A nanobody against the bacterial protein BolA

The surface of BolA covered by this nanobody consisted of a helix near the N terminus, the edge of the neighbouring beta strand and the hydrophobic side chains between them. The target came from Pseudomonadota.

Target sequence: MNRGPIENKIINSLINSMNVSSLKVLNESFMHNVPKDSESHFKIVIVSNDFKNLSLIQRHKLVYKSLNNIMNNIHALSIQSFSDDEFALNPIILDSPECANKK

Starting nanobody: QVQLQESGGGLVQPGGSLRLSCAASGRISGPFSMSWFRQAPGKEREFVAVASWSDGSTFYADSVQGRFTVSRDDAKNTVYLQMNSLKPEDTAVYYCAILEDLPNWIIKVYWGQGTQVTVSS

Predicted structure:
């Protein structure tokens, strides 16, 4: 399973700037009218205690701040954010019916 | 549960060398990588280096390329960070982390507690 360079930068940037406990980054570019092998559309599911007591808007700002250096390379970003406590209440949140590479 | 133990930090003069160790205990069932990060006082944490367990590849931040080397000992589940030609700018708390690939594209992250590296005359 090979991750593209933009996907790897997303992963590293989030882990570098946030106290991430679990992370899911999906390249969803194939769902859009873009060239093959593009890395322009991503879905992020991120679990971090940094989100505790933050509103949805505050959580999105934190994620965008973490990705500031690479946002010019990303056309669209979908974010689902959970604190560790929220994730503990529903751990199946990380189970996705769709996998980016269609194993 | 995977637990990480960093060691090897300390005080060193500019131009000197240090070797950090990060030992993992517990079971890691999927592909993983072990990464080094650092955070200087008042600065954002930054990536330093990564060693992938699945394909043996390594990657380094530009600021340390040519001076730092990662290596691993699979028998001990340990990653080392050899830091040569140290500069005052390398002063930071160094953290190791394991990024474990789980089914369904999930990455589980395990963090160490950090070890202090101080480069000063």
């Amino acid at each position: 399973m090979n991750r593209g360079p933009i996907e790897n930068k997303i992963i590293n940037s989030l882990i570098n700037s946030m106290n991430v406990s679990s992370l899911k980054v999906l390249n969803e570019s194939f769902m859009h009218n873009v060239p093959k092998d593009s890395e322009s559309h991503f879905k992020i599911v991120i679990v971090s205690n940094d989100f505790k007591n933050l509103s949805l808007i505050q959580r999105h700002k934190l994620v965008y701040k973490s990705l500031n250096n690479i946002m010019n390379n990303i056309h669209a970003l979908s974010i689902q954010s959970f604190s560790d406590d929220e994730f503990a209440l529903n751990p199946i949140i990380l189970d996705s019916p769709e996998c980016a590479n269609k194993k | 549960q995977v637990q990480l133990q960093e060691s090897g930090g300390g005080l060193v003069q500019p131009g000197g060398s240090l070797r950090l160790s990060c030992a993992a205990s517990g079971r890691i069932s999927g592909p993983f990588s072990m990464s080094w990060f650092r955070q200087a006082p008042g600065k954002e944490r930054e990536f330093v280096a990564v060693a992938s367990w699945s394909d043996g590849s390594t990657f380094y931040a530009d600021s340390v390329q040519g001076r730092f080397t990662v290596s691993r000992d699979d028998a001990k589940n340990t990653v080392y960070l050899q830091m040569n030609s140290l500069k005052p700018e390398d002063t930071a708390v160094y953290y190791c982390a394991i990024l474990e690939d789980l089914p369904n594209w999930i990455i589980k992250v395990y963090w160490g507690q950090g070890t202090q590296v101080t480069v000063s005359s």

All structures and outcomes here reflect how a computational model saw the interface, and none was measured at the bench. Residues are numbered sequentially along each chain, without an antibody scheme.

In the starting design, CDR3 ran along the target's strand, with binder Ile107 and Val109 forming backbone hydrogen bonds to target Leu23 and Ser21. Binder Asp101 made a salt bridge with target Arg3. The framework residues Phe37, Arg45 and Trp111 gathered around target Ile15 and Asn16 at the end of the helix.

1. The first mutant combined S52R in CDR2 with W105Y in CDR3. Ser52 had no stable contact, while Trp105 lay against target Met1, Lys24 and Leu26. The pair came out ahead in the prediction and was carried forward. Arg52 found no lasting partner either, and Tyr105 kept only the contact with Leu26. The large indole was apparently dispensable, but the contacts did not explain the gain, and neither replacement could be credited alone.

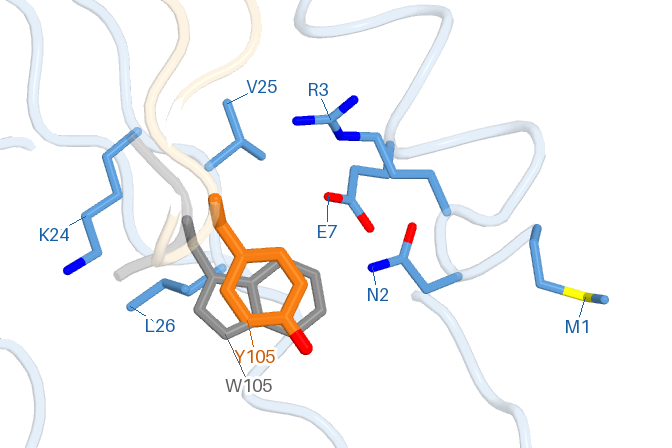
W105Y near target Met1, Lys24 and Leu26, with the old side chain in gray, the new one in orange and target residues in blue. Only one of the repeated predictions is pictured each time, with dashes for its possible hydrogen bonds; the description keeps to bonds found in a majority of the models.

2. V109Y replaced a CDR3 valine that touched target Ile15, Val20 and Ser21 and paired with the Ser21 backbone. This mutant fell far behind the best design so far in the prediction. The model could not place it with confidence. A tyrosine ring was probably too bulky for the space between helix and strand.

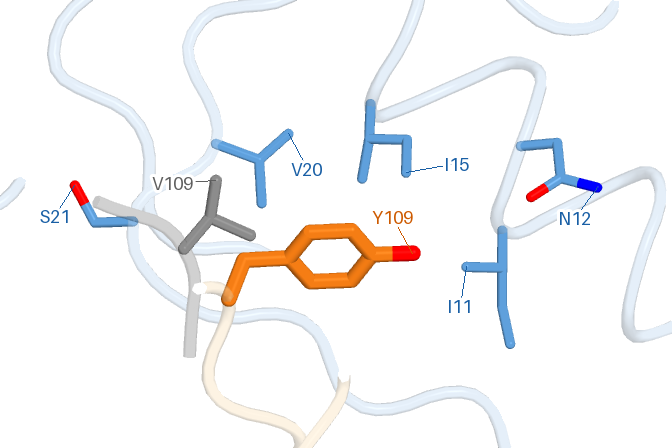
V109Y beside target Ile15, Val20 and Ser21.

3. I107L and V109A changed both strand-pairing residues. The Ile107 side chain had rested on target Arg3 and Ile11, and Val109 on Ile15, Val20 and Ser21. The prediction put the mutant far behind. Both backbone bonds survived, and Leu107 added packing against target Leu23, but Ala109 no longer reached Ile15 or Val20. Binder Arg45 also lost hydrogen bonds to target Asn16. Lost hydrophobic packing at 109 was a plausible cause, although the replacements were not tested separately.

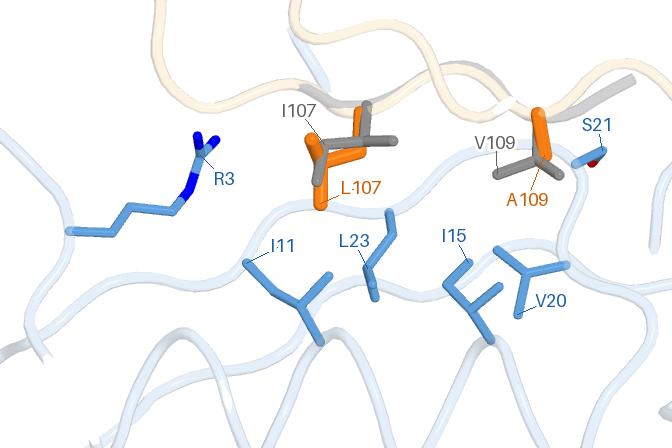
I107L and V109A with target Arg3, Ile11, Ile15, Val20, Ser21 and Leu23.

4. N104R altered a CDR3 asparagine that hydrogen-bonded to the backbone of target Leu94. The mutant came out about level in the prediction and was not kept. Arg104 bonded to the backbone of target Asp95 instead, while binder Arg45 lost a backbone bond to target Asn16. Trading one polar contact near the target's C terminus for another seemed to offer little.

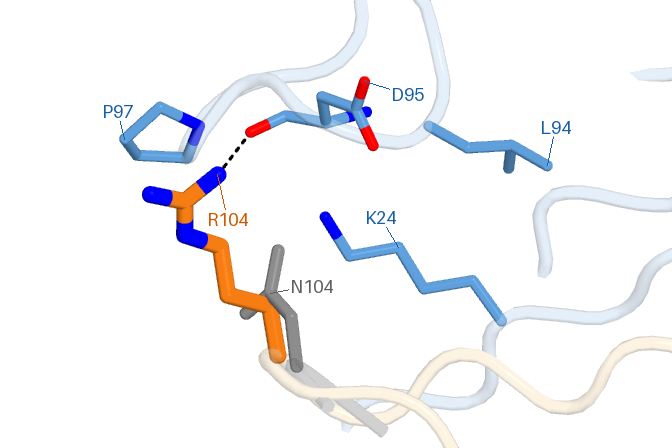
N104R near target Leu94, Asp95 and Pro97.

5. I107K put a long, positively charged side chain in place of the isoleucine that touched target Arg3 and Ile11 and paired with the Leu23 backbone. It came out ahead in the prediction and became the best design so far. The binder shifted, leaving Lys107 against target Ser22. Binder Arg45 exchanged its bonds to the backbones of target Ile15 and Met18 for packing and a hydrogen bond with Asn16. Binder Phe47 gave up its backbone bond to Asn16 and settled against target Asn12. Lysine is costly to bury and would be repelled by Arg3, so it may have favored a different arrangement of the whole interface.

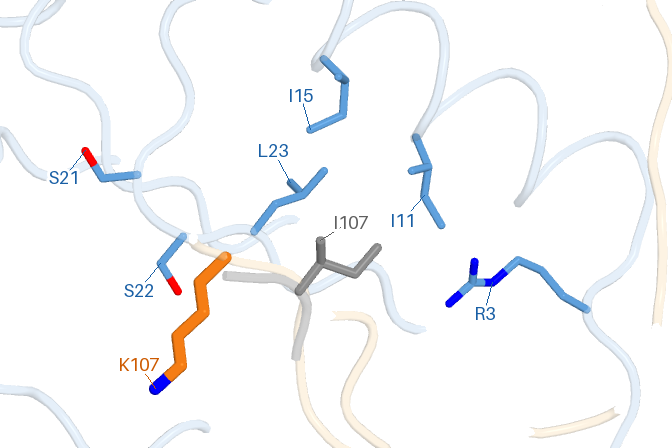
I107K among target Arg3, Ile11, Ser22 and Leu23.

6. N104E and K107E introduced two acids into CDR3. Asn104 had only grazed target Lys24 and Leu94, and Lys107 had leaned on Ser22. In the prediction this mutant finished far behind. Glu104 had no stable partner, although Glu107 formed a salt bridge with target Lys24 and a backbone bond with Leu23. Binder Phe37 gained contact with target Ile15, but binder Arg45 and Trp111 stopped packing against Asn16. The salt bridge apparently could not offset the other changes, which could not be assigned to either acid.

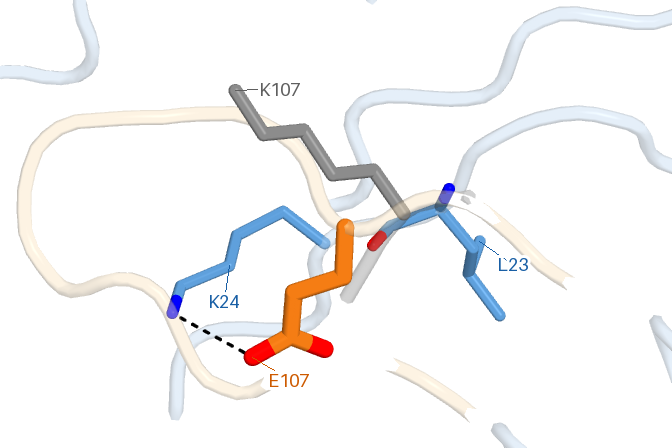
K107E beside target Leu23 and Lys24, with the earlier binder superimposed on the mutant's pose.

7. L99R replaced a CDR3 leucine that by then had no consistent contact with the target. The mutant came out ahead in the prediction, and Arg99 was retained. It hydrogen-bonded to target Asn12 and lay against Ile15, despite sitting near the positive charge of target Arg3. Arginine probably suited this spot because its aliphatic stem could cover a hydrophobic side chain while its tip reached a polar one.

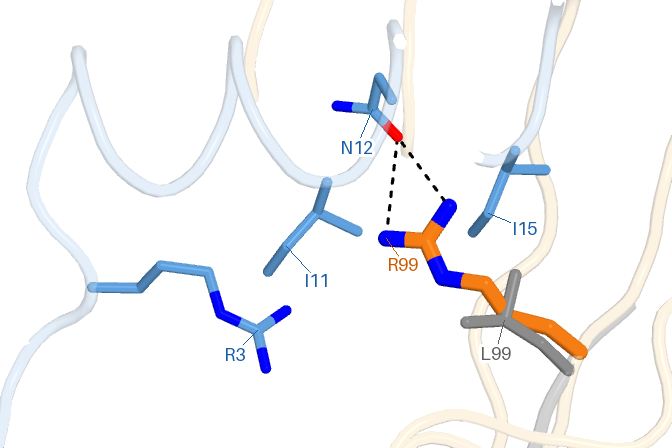
L99R with target Arg3, Ile11, Asn12 and Ile15.

8. L102G and I106F were made together in CDR3. Leu102 only brushed target Arg3, whereas Ile106 now touched Ile11 and paired with the Leu23 backbone, much as Ile107 once had. The mutant ended far behind in the prediction. No reliable binding arrangement emerged. Glycine may have loosened the loop, phenylalanine may have crowded the strand edge, or both.

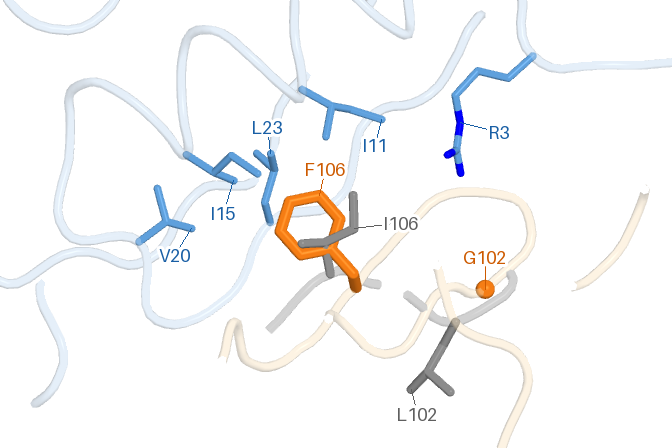
L102G and I106F near target Arg3, Ile11, Ile15 and Leu23.

9. D101E lengthened the CDR3 acid that formed a salt bridge with target Arg3. The prediction left it roughly even with the best design so far, so Asp101 stayed. Glu101 made the same salt bridge, suggesting that the flexible arginine could accommodate an extra methylene in its partner.

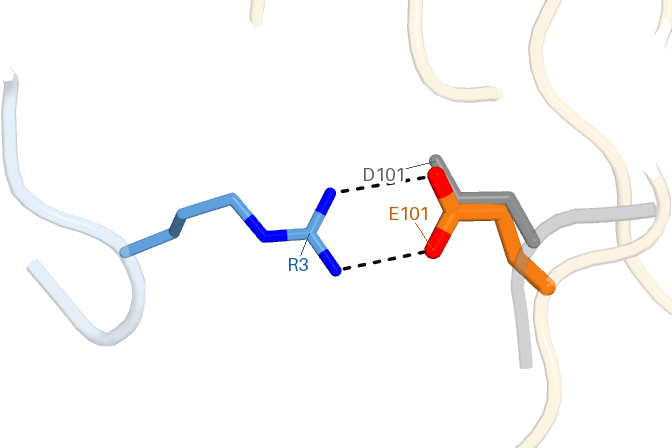
D101E beside target Arg3.

10. I106P placed proline at the position that contacted target Ile11 and hydrogen-bonded to the Leu23 backbone. It came out far behind in the prediction, and its position on the target was uncertain. Proline lacks an amide hydrogen and restricts the backbone, either of which could have disrupted strand pairing.

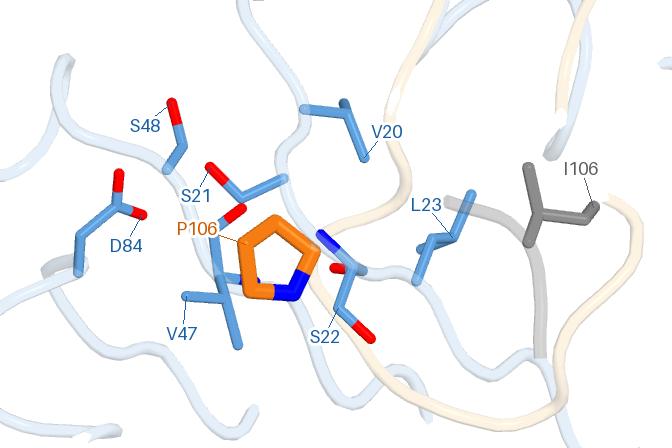
I106P overlaid on the earlier pose, near target Ser21, Ser22 and Leu23.

11. D101G removed the side chain that paired with target Arg3. The prediction placed this mutant far behind, with no dependable model of the complex. Since glutamate had been tolerated, loss of the negative charge was a likely cause, perhaps compounded by glycine's flexibility.

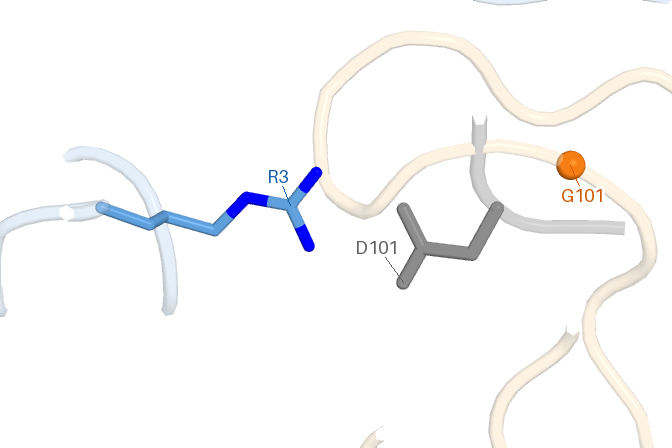
D101G overlaid on the earlier pose, with target Arg3.

12. I106L exchanged the isoleucine at target Ile11 and Leu23 for its isomer. The mutant dropped far behind in the prediction and could not be docked convincingly. Size and hydrophobicity were almost unchanged, which pointed to shape. Isoleucine branches at the beta carbon, a feature that favors extended backbones and may also have fitted better against Ile11.

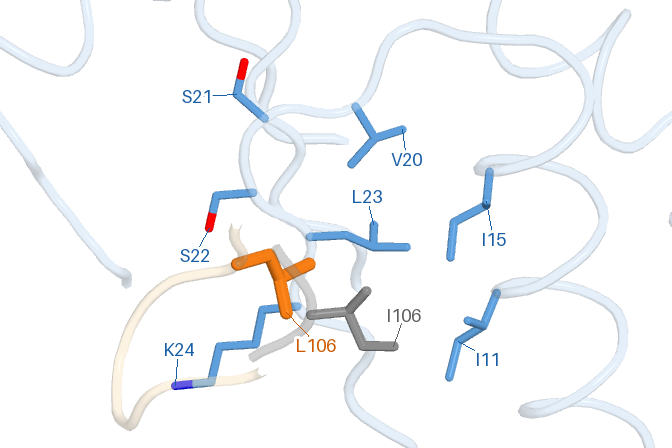
I106L overlaid on the earlier pose, among target Ile11, Ile15 and Leu23.

13. R52W accompanied I106H. Binder Arg52 by now rested against target Arg3 despite their like charges, and Ile106 held its contacts with Ile11 and Leu23. Together the replacements came out far behind in the prediction. The model settled on no trustworthy pose. A polar ring at 106 could have been enough, given the other results there, but the effect of Trp52 remained unknown.

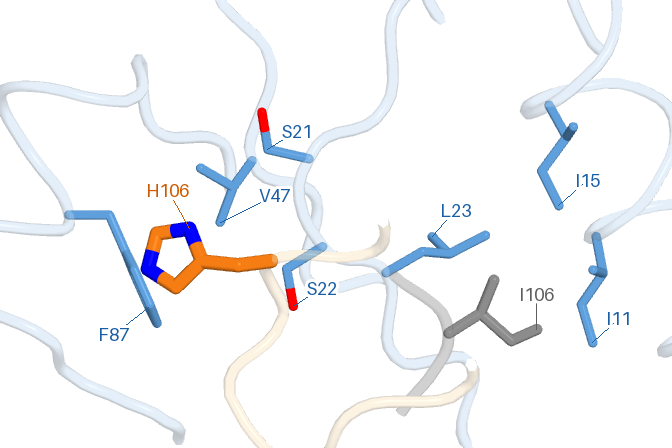
I106H overlaid on the earlier pose, near target Ile11, Ile15 and Leu23.

14. F59H was paired with K107V. Phe59, in CDR2, covered target Pro5, Asn8 and Lys9 at the start of the helix, while Lys107 made only glancing contact with Ser21 and Ser22. The mutant came out about level in the prediction and was not adopted. The binder moved, and His59 had no steady contact. Val107 touched target Ile11 and paired with Leu23, binder Tyr105 reached target Met1 and Leu26, and binder Arg45 traded contacts with Asn16 for a bond to the target's Met18 backbone. This resembled the earlier arrangement with Ile107, which may have compensated for the contacts lost at 59.

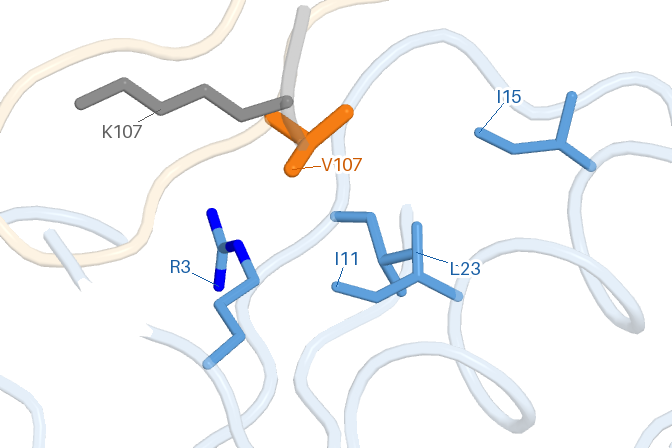
K107V with target Arg3, Ile11, Ile15 and Leu23, the earlier binder superimposed on the mutant's pose.

15. R99D reversed the charge of the residue that bonded to target Asn12 and covered Ile15, close to Arg3. The result was far behind in the prediction. Asp99 scarcely reached Ile15, and the pose changed. Binder Arg45 lost contacts with target Asn16 and bonded to Met18 and Asn19, while binder Ile106 picked up target Lys24. Reach toward the helix seemed to matter more here than a charge complementary to Arg3.

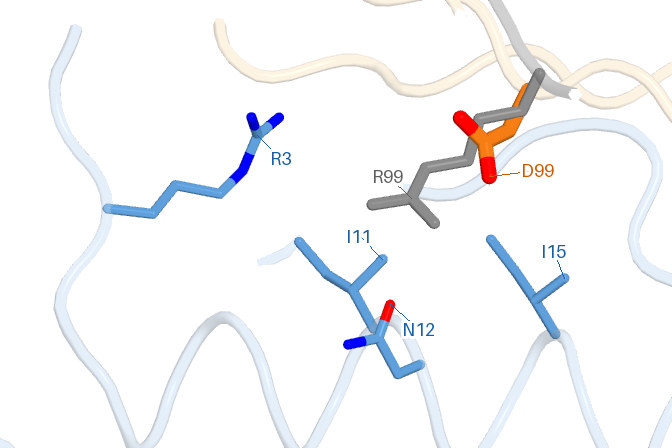
R99D near target Arg3, Asn12 and Ile15.

16. F59L substituted an aliphatic side chain for the ring lying on target Pro5, Asn8 and Lys9. It trailed far behind the best design so far in the prediction. Leu59 touched only Asn8, suggesting that the broad aromatic face was needed to span this part of the helix in this pose.

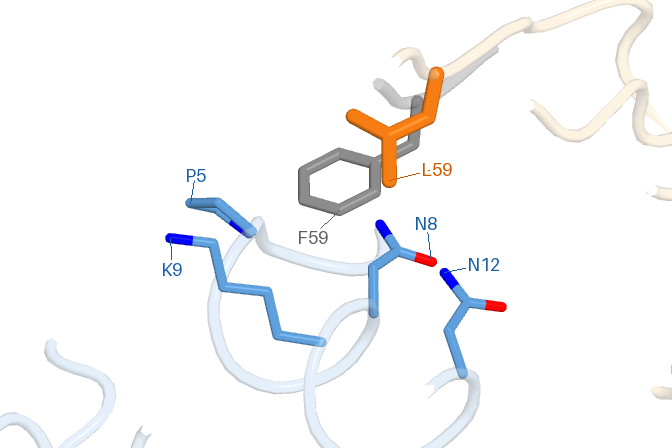
F59L beside target Pro5, Asn8 and Lys9.

17. F59I and V109M changed residues at opposite ends of the target helix, where Phe59 met Pro5, Asn8 and Lys9, and Val109 met Ile15. The mutant came out far behind in the prediction, without a well-defined placement. Either replacement could have contributed, since both leucine at 59 and a larger residue at 109 had already fared poorly.

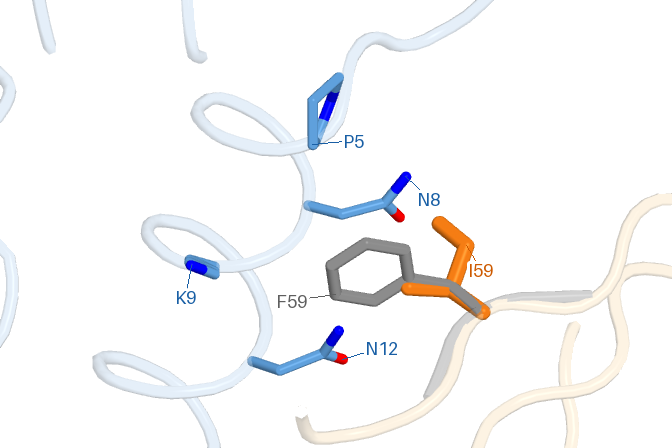
F59I overlaid on the earlier pose, with target Pro5, Asn8 and Lys9.

18. F59I was also combined with K108R in CDR3. Phe59 lay across target Pro5, Asn8 and Lys9, and Lys108 only skimmed Ser21. This mutant too landed far behind in the prediction, and the model was unsure where it sat. Loss of the ring, shared with the previous mutant, was the simpler explanation, though F59I was never tested alone.

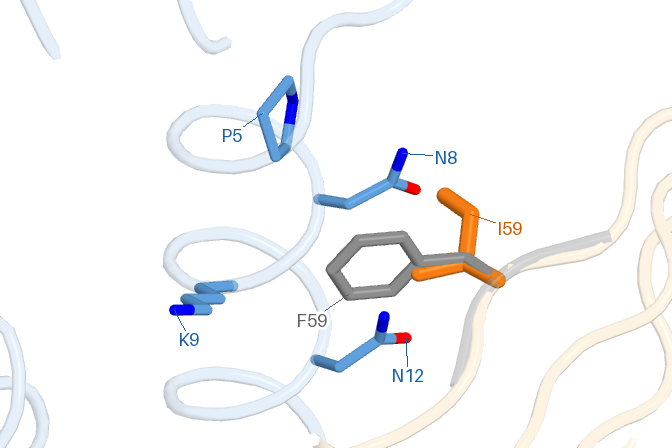
F59I from this mutant overlaid on the earlier pose, near target Pro5, Asn8, Lys9 and Asn12.

The best design overall was mutant 7, which carried S52R, L99R, W105Y and I107K. It came out far ahead of the starting nanobody in the prediction, with a confidently modelled interface.

Final sequence: QVQLQESGGGLVQPGGSLRLSCAASGRISGPFSMSWFRQAPGKEREFVAVARWSDGSTFYADSVQGRFTVSRDDAKNTVYLQMNSLKPEDTAVYYCAIREDLPNYIKKVYWGQGTQVTVSS

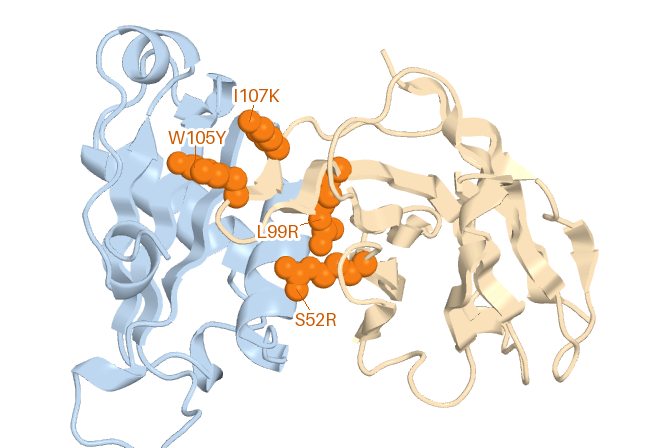
The final complex, with the target in pale blue, the binder in pale orange and the side chains that differ from the start as orange spheres.

The predictions favored a binder that covered the length of BolA's helix while pairing with the adjacent strand. Along the helix, this meant an aromatic Phe59 against target Pro5, Asn8 and Lys9, an acidic Asp62 opposite Lys9, and a long Arg99 reaching Asn12 and Ile15. Framework Phe47 also met target Asn12, while Phe37, Arg45 and Trp111 surrounded target Asn16. At the strand, the predictions favored beta-branched Ile106 against target Ile11 and the Leu23 backbone, with compact Val109 on Ile15. Lysine was preferred to isoleucine at 107, and either acid at 101 served to pair with target Arg3.

The changes to avoid, according to the predictions, were replacing Ile106 even with leucine, adding bulk at 109, removing the acid at 101, putting a short acid at 99, making 59 aliphatic, and placing acids at 104 and 107 together.